# Substitutions in a minibinder against the transcriptional regulator TrmB

An arginine on a loop supplied the only positive charge of the target site, which otherwise combined mostly hydrophobic helix and strand residues with two acidic side chains. The target was TrmB, a transcriptional regulator from Pseudomonadota, and the sequence used may represent a single domain.

Target sequence: MDHIDRNLLVALHQNAKTTVKALSERVGLSQPSCAERIKRLVERGVIEKFSIQLSPKAVGFPISAIVRVRPFPGEVARVEQVIRDIGEIVQCDKVTGEDAFFCRLHLRSIEELDHCLGRIAHYATTSTSIVRSMPVANRLPPLGGPAPRTSSPSTRP

Starting minibinder, 85 residues: GDEEEEEEDREILEEVIKLDRLQFERWARQRIRSPRRRRRALRKMRRFLNAERRRILAERAAGRRSFDDLIAEFQREFQRWWRQQ

The predicted pose of the binder on its target:
């Protein structure tokens, strides 16, 4: 992946509806060459999909929580299945360490959160944190990136 | 500004307290079979949470400690109290 590919990824992350014309102008390629690069990024799985990002609060899910889940001995497979069946869990990582699962939930109410936890509690202990804010939201990792901090005391934004 | 932040802090505190209450209630239904003892445990839990709510709001108003530190301390104290039940 070269610097042109990185610039395309950054531009598309900022606005996925950016036209091939605008992208080609930004990176200094012909439109066919730019389109071919994007096609290859998709084919290689560098770009996994194009989709939307919702505001959970705006669509009626004002409560967000992070739930760490530690299955009882022998219950990992059962807990994983229960997690799959809970629609309010929108992301779950199976991780190393004492807590096998880290789940992100969006919920309509605290009662709904408690109901979800109750379903898991049959097979696991849980530790729940209600999300207060998100200081860093869904952003790209540094793609071989430059060192912009040479002109600023702040860290990379 | 400050009034919005204070309201947001108050809302977060109420959400945390409500979750703690609901979790304790579920635990009590499962672990305390005597209705009389269960009612007593729930009264003690409510007294604890009400006292903590008042303390946290007072300390937040005094401005000497961050609200995040107060919530973290409260969660540790509630879990410690709960383990003694």
């Amino acid at each position: 992946m070269d610097h042109i590919d990185r610039n395309l990824l950054v531009a598309l992350h900022q606005n996925a509806k950016t036209t091939v014309k605008a992208l080609s102008e930004r990176v200094g390629l012909s439109q066919p060459s730019c389109a071919e690069r994007i096609k290859r990024l998709v084919e290689r799985g560098v770009i996994e999909k194009f989709s939307i990002q919702l505001s959970p609060k705006a669509v009626g899910f004002p409560i967000s929580a992070i739930v760490r889940v530690r299955p009882f001995p022998g219950e990992v497979a059962r807990v994983e299945q229960v997690i799959r069946d809970i629609g309010e869990i929108v992301q779950c990582d199976k991780v190393t360490g004492e807590d096998a699962f880290f789940c992100r939930l969006h919920l309509r109410s605290i009662e709904e959160l408690d109901h979800c936890l109750g379903r898991i509690a049959h097979y696991a202990t849980t530790s729940t944190s209600i999300v207060r804010s998100m200081p860093v939201a869904n952003r790209l990792p540094p793609l071989g990136g430059p060192a912009p901090r040479t002109s600023s005391p702040s860290t990379r934004p | 500004g400050d009034e919005e932040e204070e309201e947001e802090d108050r809302e977060i505190l109420e959400e945390v307290i409500k979750l703690d209450r609901l979790q304790f209630e579920r635990w009590a239904r499962q672990r305390i079979r005597s209705p009389r003892r269960r009612r007593r445990a729930l009264r003690k839990m409510r007294r604890f949470l009400n006292a903590e709510r008042r303390r946290i709001l007072a300390e937040r108003a005094a401005g000497r400690r961050s609200f995040d530190d107060l919530i973290a301390e409260f969660q540790r104290e509630f879990q410690r109290w709960w383990r003694q039940q």

All structures and binding effects described here were computed, and none was measured. Each variant was compared with its parent, the best design up to that point. Substitutions were always in the binder; Pro62, Ile63 and residues numbered above 100, including that arginine, Arg132, belong to the target.

## K18Q

Lys18, in binder helix 1, became glutamine. Its original contacts were unknown, because the starting design could not be placed reliably on the target. The variant ranked about the same and was not kept. Gln18 lay against Ile110 and hydrogen-bonded to Glu111, but these contacts brought no evident advantage.

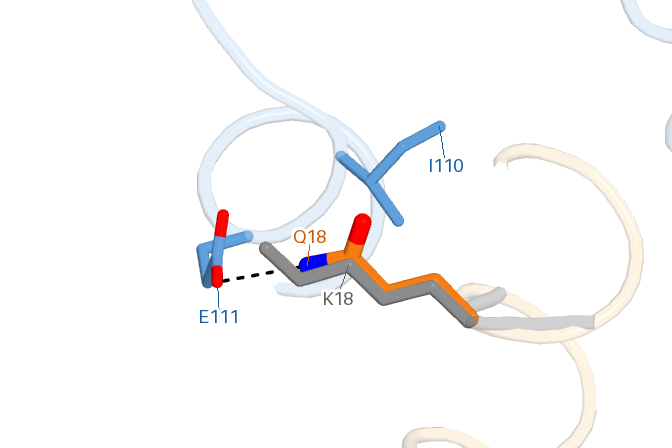
K18Q near target Ile110 and Glu111, with the old side chain gray, the new one orange and target residues blue. Dashes in these pictures mark polar contacts in a single prediction; the text goes by what most predictions agree on, which may be fewer bonds.

## E15Q and K18Y

Glu15 and Lys18, a turn apart in helix 1 and without assignable partners, became glutamine and tyrosine. The pair was predicted to be harmful. The binder's placement remained uncertain, so contacts offered no explanation.

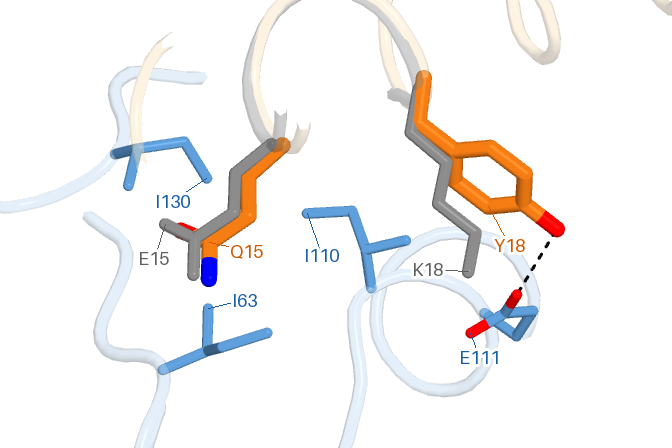
K18Y and E15Q with target Ile63, Ile110, Glu111 and Ile130.

## R26H

Histidine replaced Arg26, further along helix 1, whose contacts were also undefined. This variant ranked worse and had no dependable pose. Histidine is shorter than arginine and mostly uncharged, so reach or charge may have mattered.

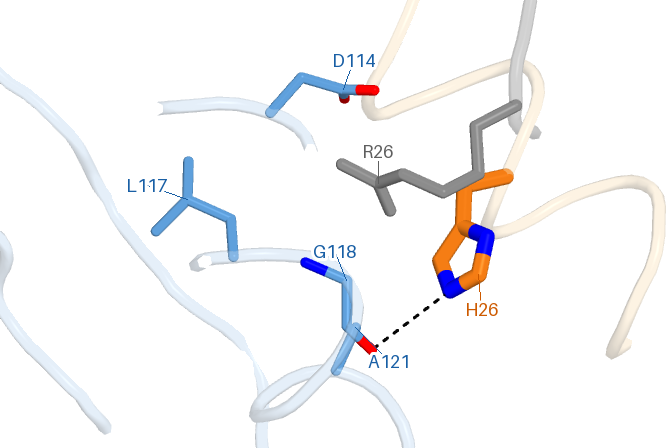
R26H with target Asp114, Leu117, Gly118 and Ala121.

## D9E and R26F

In helix 1 of the same unplaced parent, Asp9 was lengthened to glutamate and Arg26 became phenylalanine. The modelled interaction got weaker. No trustworthy arrangement emerged, and the two effects could not be separated.

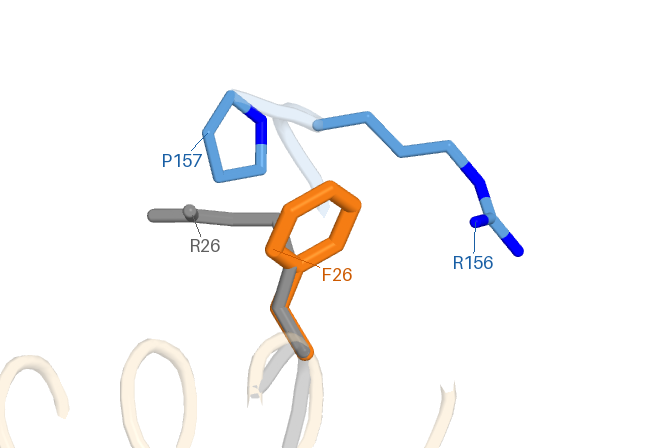
R26F with target Arg156 and Pro157, the old binder superimposed on the new pose.

## I12T, L22E and R26K

Two hydrophobic helix 1 residues, Ile12 and Leu22, became threonine and glutamate, while Arg26 became lysine; none had known partners. The combination ranked worse, again without a clear binding mode. Position 26 stayed positive, so losing its charge could not explain this result.

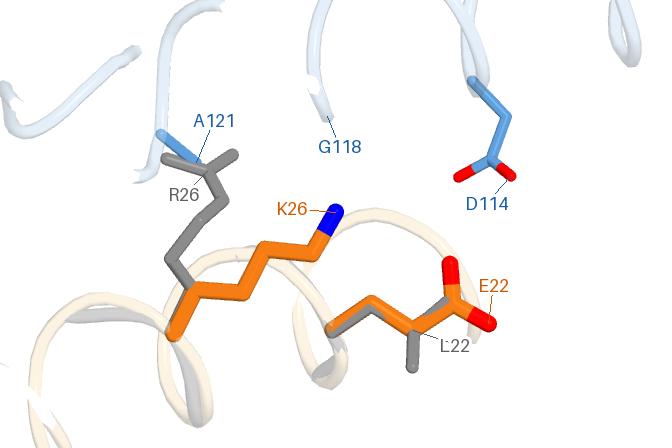
R26K and L22E with target Asp114, Gly118 and Ala121, the old binder superimposed on the new pose.

## V16Y

Val16, a small branched helix 1 residue with no established contacts, became tyrosine. The modelled interface improved, and this variant became the parent. The binder now had a defined position, with Tyr16 resting on Ile130 and hydrogen-bonding to its backbone. A strand can expose backbone groups beside hydrophobic side chains, and tyrosine probably suited this spot by offering both a hydroxyl and a ring.

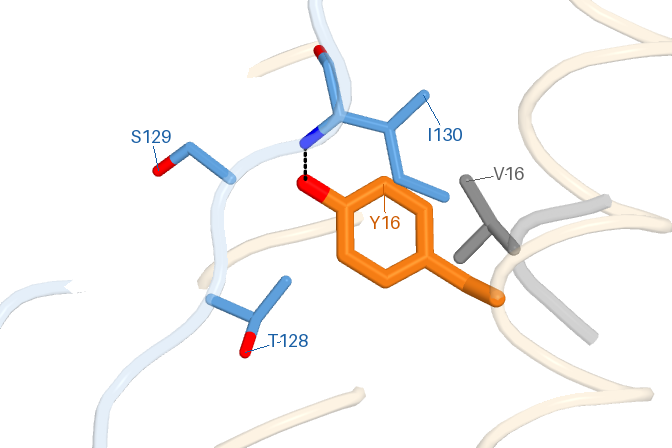
V16Y with target Thr128, Ser129 and Ile130.

## K18F and R26Q

In the new parent, Lys18 leaned on Ile110 and formed a salt bridge with Glu111, while Arg26 paired with Asp114. They became phenylalanine and glutamine. The variant ranked far worse and could no longer be placed reliably. Removing two positive charges opposite the acidic target helix was a plausible cause, though neither substitution was tested alone.

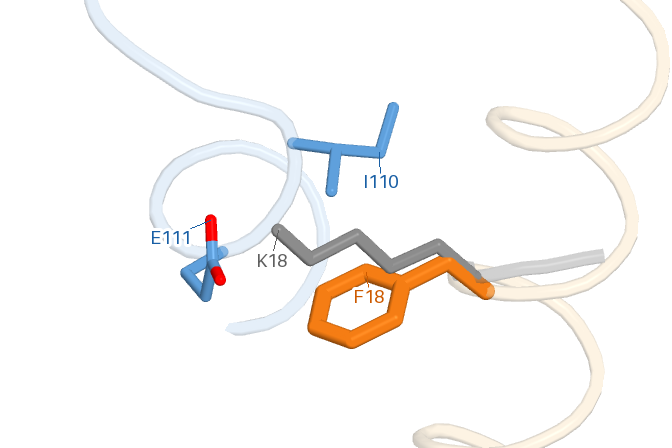
K18F with target Ile110 and Glu111.

## E15M and K18Q

Glu15, which touched Ile110, became methionine, and Lys18, which contacted Ile110 and Glu111, became glutamine. The modelled interaction got stronger, and both substitutions were carried forward. Met15 reached Ile63 as well as Ile110, while Gln18 stayed on Ile110 and replaced the Glu111 salt bridge with a hydrogen bond. Methionine probably suited two isoleucines better than a carboxylate did. The earlier neutral result for K18Q fitted that reading, but came from a different parent.

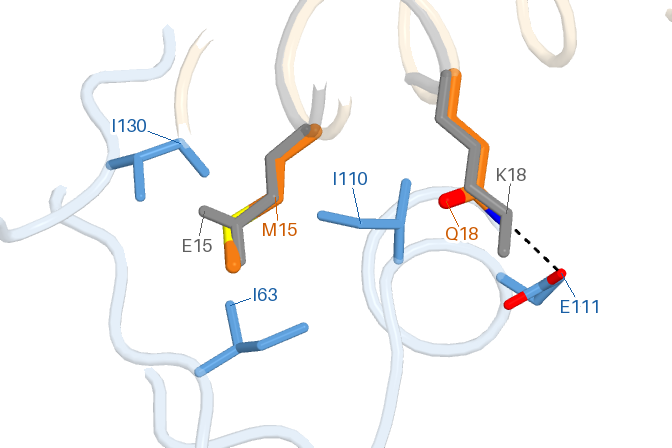
E15M and K18Q with target Ile63, Ile110, Glu111 and Ile130.

## E8I, D9E and M15W

Glu8 and Asp9 of helix 1, both salt-bridged to Arg132, became isoleucine and glutamate. Met15, against Ile63 and Ile110, became tryptophan. Together they were predicted to be harmful. Ile8 made no lasting contact, although Glu9 kept its bridge and binder Glu5 gained one to Arg132. Trp15 added Ile130 to its partners, a reminder that touching more residues need not make a better design.

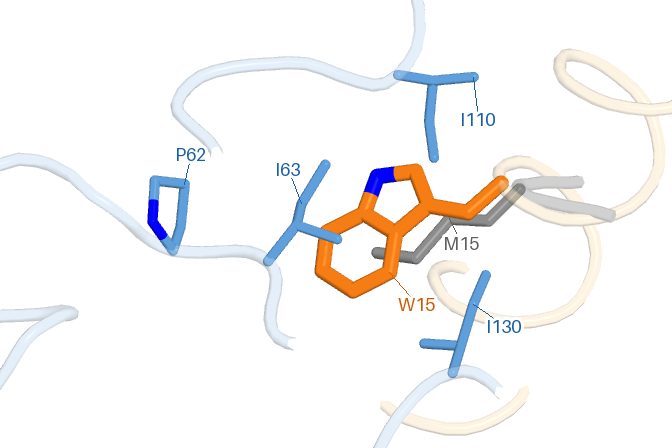
M15W with target Pro62, Ile63, Ile110 and Ile130.

## R65E

Arg65, on a binder loop with no persistent target contact, became glutamate. The charge reversal was predicted to be harmless but offered no gain, so the parent stayed. Glu65 also found no partner. Met15 lost its contact with Ile63, suggesting that this contact mattered little.

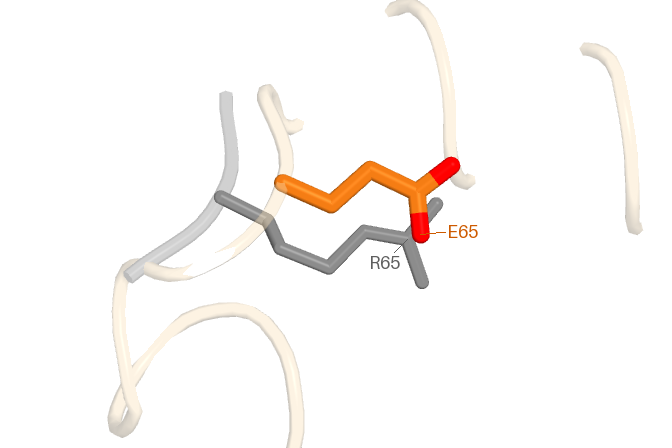
R65E, with no target residue near enough to draw.

## E8F and L22M

Phenylalanine replaced Glu8, a partner of Arg132, and methionine replaced Leu22, which lay across Ile110, Glu111 and Asp114. The modelled interface deteriorated. Phe8 packed against Arg132 without a salt bridge, and Met22 kept leucine's neighbours. A ring in polar surroundings or methionine's extra flexibility could have been responsible.

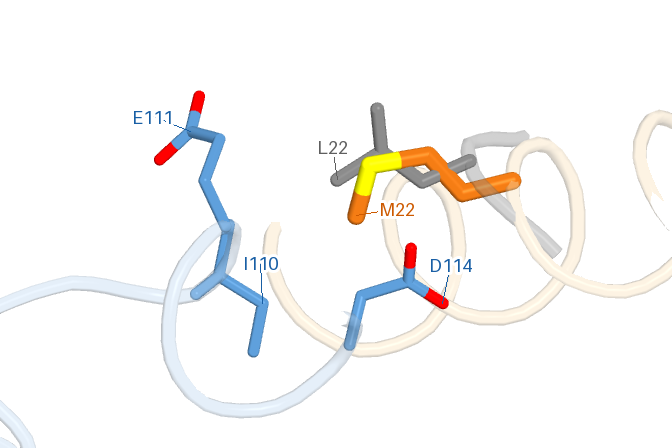
L22M with target Ile110, Glu111 and Asp114.

## L19A, L22F and D68N

Leu19 of helix 1, nestled among Ile110, Leu113, Asp114, Leu117 and Thr128, became alanine. Leu22, on the target helix, became phenylalanine, and Asp68 of helix 3, salt-bridged to Arg132, became asparagine. The modelled interaction got much weaker.

Ala19 only grazed Ile110 and Leu113, and Asn68 scarcely reached Arg132. Phe22 kept the old contacts and Arg26 gained Gly118, but Gln18 lost its hydrogen bond. An underfilled hydrophobic centre and a missing charge pair were both likely contributors.

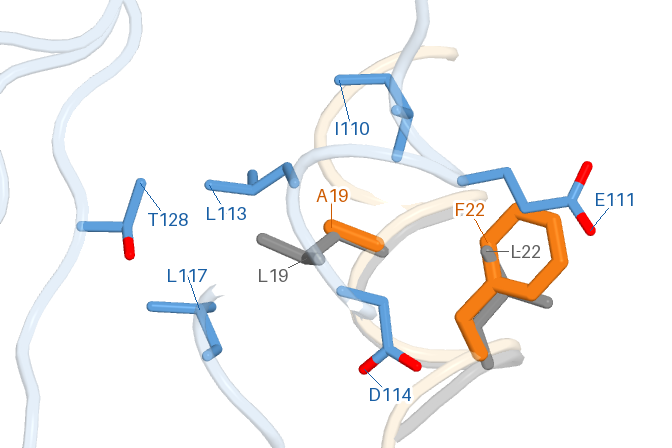
L19A and L22F with target Ile110, Glu111, Leu113, Asp114, Leu117 and Thr128.

## Y16W, F67H and D68E

Tyr16, hydrogen-bonded to the Ile130 backbone, became tryptophan. In helix 3, Phe67, which brushed Arg132, became histidine, and Asp68, paired with that arginine, became glutamate. This set ranked far worse. The helix 3 contacts persisted, but Trp16 lay on Ile130 without the hydrogen bond. Met15 gained Ile130 while Leu19 lost Leu117 and Thr128, hinting that the larger ring had shifted helix 1.

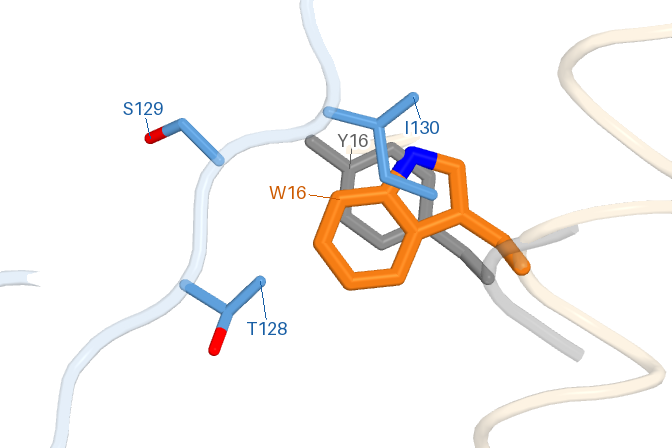
Y16W with target Thr128, Ser129 and Ile130.

## D9E, Y16L and L19M

Asp9, paired with Arg132, became glutamate; Tyr16, on Ile130, became leucine; and Leu19, in the patch around Leu113, became methionine. The prediction was one of severe harm. No reliable pose remained, perhaps because the tyrosine hydroxyl vanished just as the central side chain changed shape.

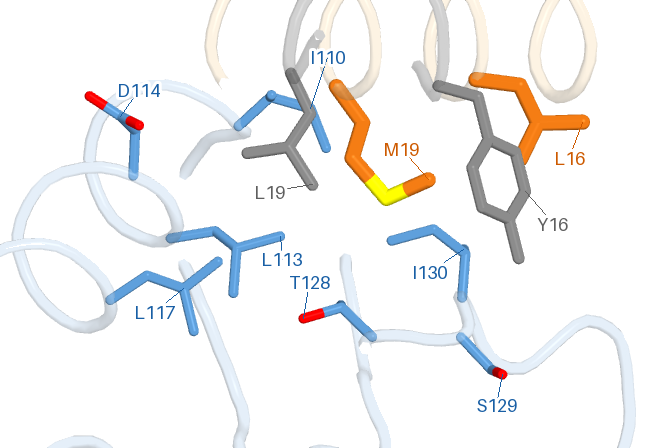
L19M and Y16L with target residues including Ile110, Leu113, Leu117, Thr128 and Ile130.

## E8S, I12L and Q23N

Glu8 and Ile12, both in contact with Arg132, became serine and leucine. Gln23 of helix 1, lightly touching Asp114 and Leu117, became asparagine. The variant ranked worse. Ser8 merely brushed Arg132, and Asn23 only Asp114. Leu12 and Met15 both gained Ile130, Met15 left Ile63, and Arg26 reached Gly118. These mixed changes pointed to no single cause.

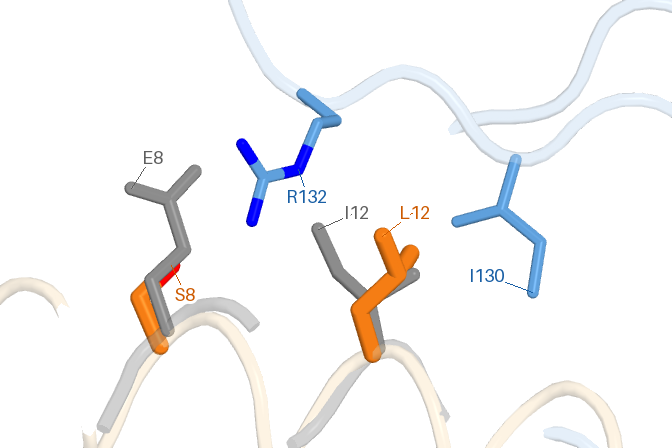
I12L and E8S with target Ile130 and Arg132.

## D2T

Asp2, at the start of helix 1 and without a stable target partner, became threonine. The modelled interface was essentially unchanged, and the parent was retained. Thr2 also stayed out of contact, which probably explained the indifference.

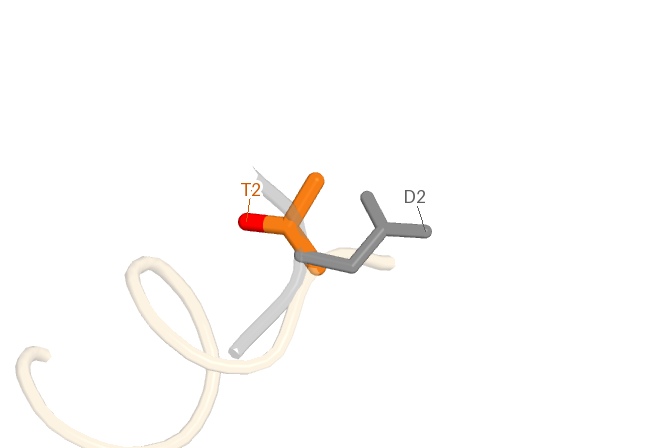
D2T, with no target residue within drawing distance.

## E8N, Q23M and A51R

Glu8, bridged to Arg132, became asparagine, and Gln23, skimming Asp114 and Leu117, became methionine. Ala51 of helix 2, with no regular target contact, became arginine. The trio was predicted to be helpful and became the parent.

Asn8 only grazed Arg132, Met23 remained marginal, Arg51 found no partner, and Arg26 gained Gly118, as it also had in poorer variants. The contacts did not explain the gain, but suggested that the Glu8 salt bridge was dispensable.

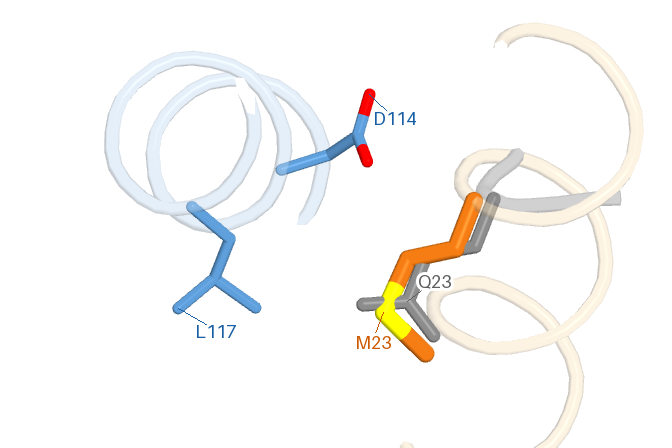
Q23M with target Asp114 and Leu117.

## Y16F, L19M and D68E

Tyr16, bonded to the Ile130 backbone, became phenylalanine; Leu19, spanning target helix and strand, became methionine; and Asp68, paired with Arg132, became glutamate. The modelled interface deteriorated sharply, leaving no dependable placement. Phenylalanine lacks tyrosine's hydroxyl, so the lost hydrogen bond was a suspect, but both accompanying substitutions had also appeared in other heavy losses.

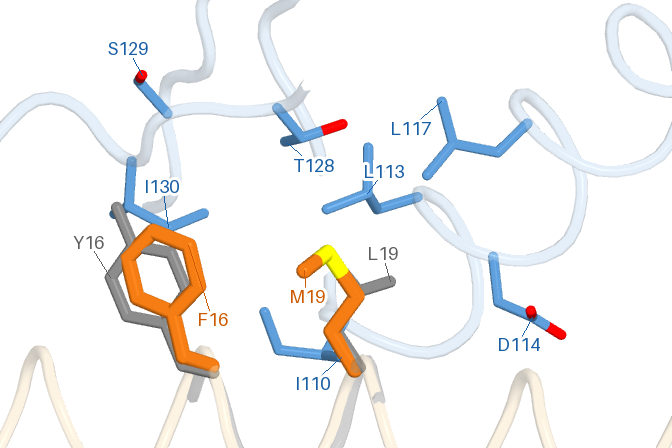
L19M and Y16F with target residues including Ile110, Leu113, Leu117, Thr128 and Ile130.

## The design with E8N, E15M, V16Y, K18Q, Q23M and A51R

The best design carried these six substitutions. It ranked far better than the start, and its interface was predicted with confidence.

Final sequence: GDEEEEENDREILEMYIQLDRLMFERWARQRIRSPRRRRRALRKMRRFLNRERRRILAERAAGRRSFDDLIAEFQREFQRWWRQQ

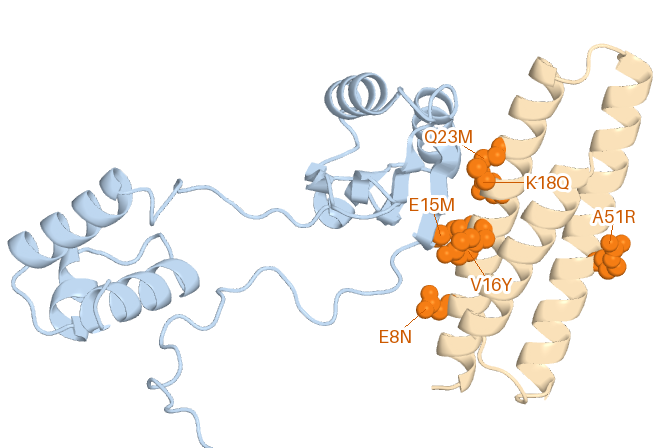
The final complex, with the target pale blue, the binder pale orange and side chains that differ from the start as orange spheres.

## What this target wanted from a binder

The predictions favored a binder helix lying across the target's helix and strand. Tyrosine at binder position 16, meeting Ile130 and its backbone, had the clearest support, as the only substitution to help alone. Leu19 filled the hydrophobic centre, with Met15, Gln18 and Leu22 gathered around target Ile110.

Complementary charges flanked this core. Binder Arg26 paired with target Asp114, while binder Asp9 and Asp68 met target Arg132, with Ile12 packed alongside. Binder positions 2 and 65 tolerated the substitutions tried.

The predictions disfavored every variant that replaced Tyr16, Leu19 or Asp68, all by a large margin, and every one that replaced Asp9, Ile12, Leu22 or Arg26. Apart from R26H, those substitutions came in groups, so individual blame stayed uncertain. The pattern favored keeping the tyrosine hydroxyl, the leucine shapes and these charge pairs, and avoiding even conservative-looking swaps among them.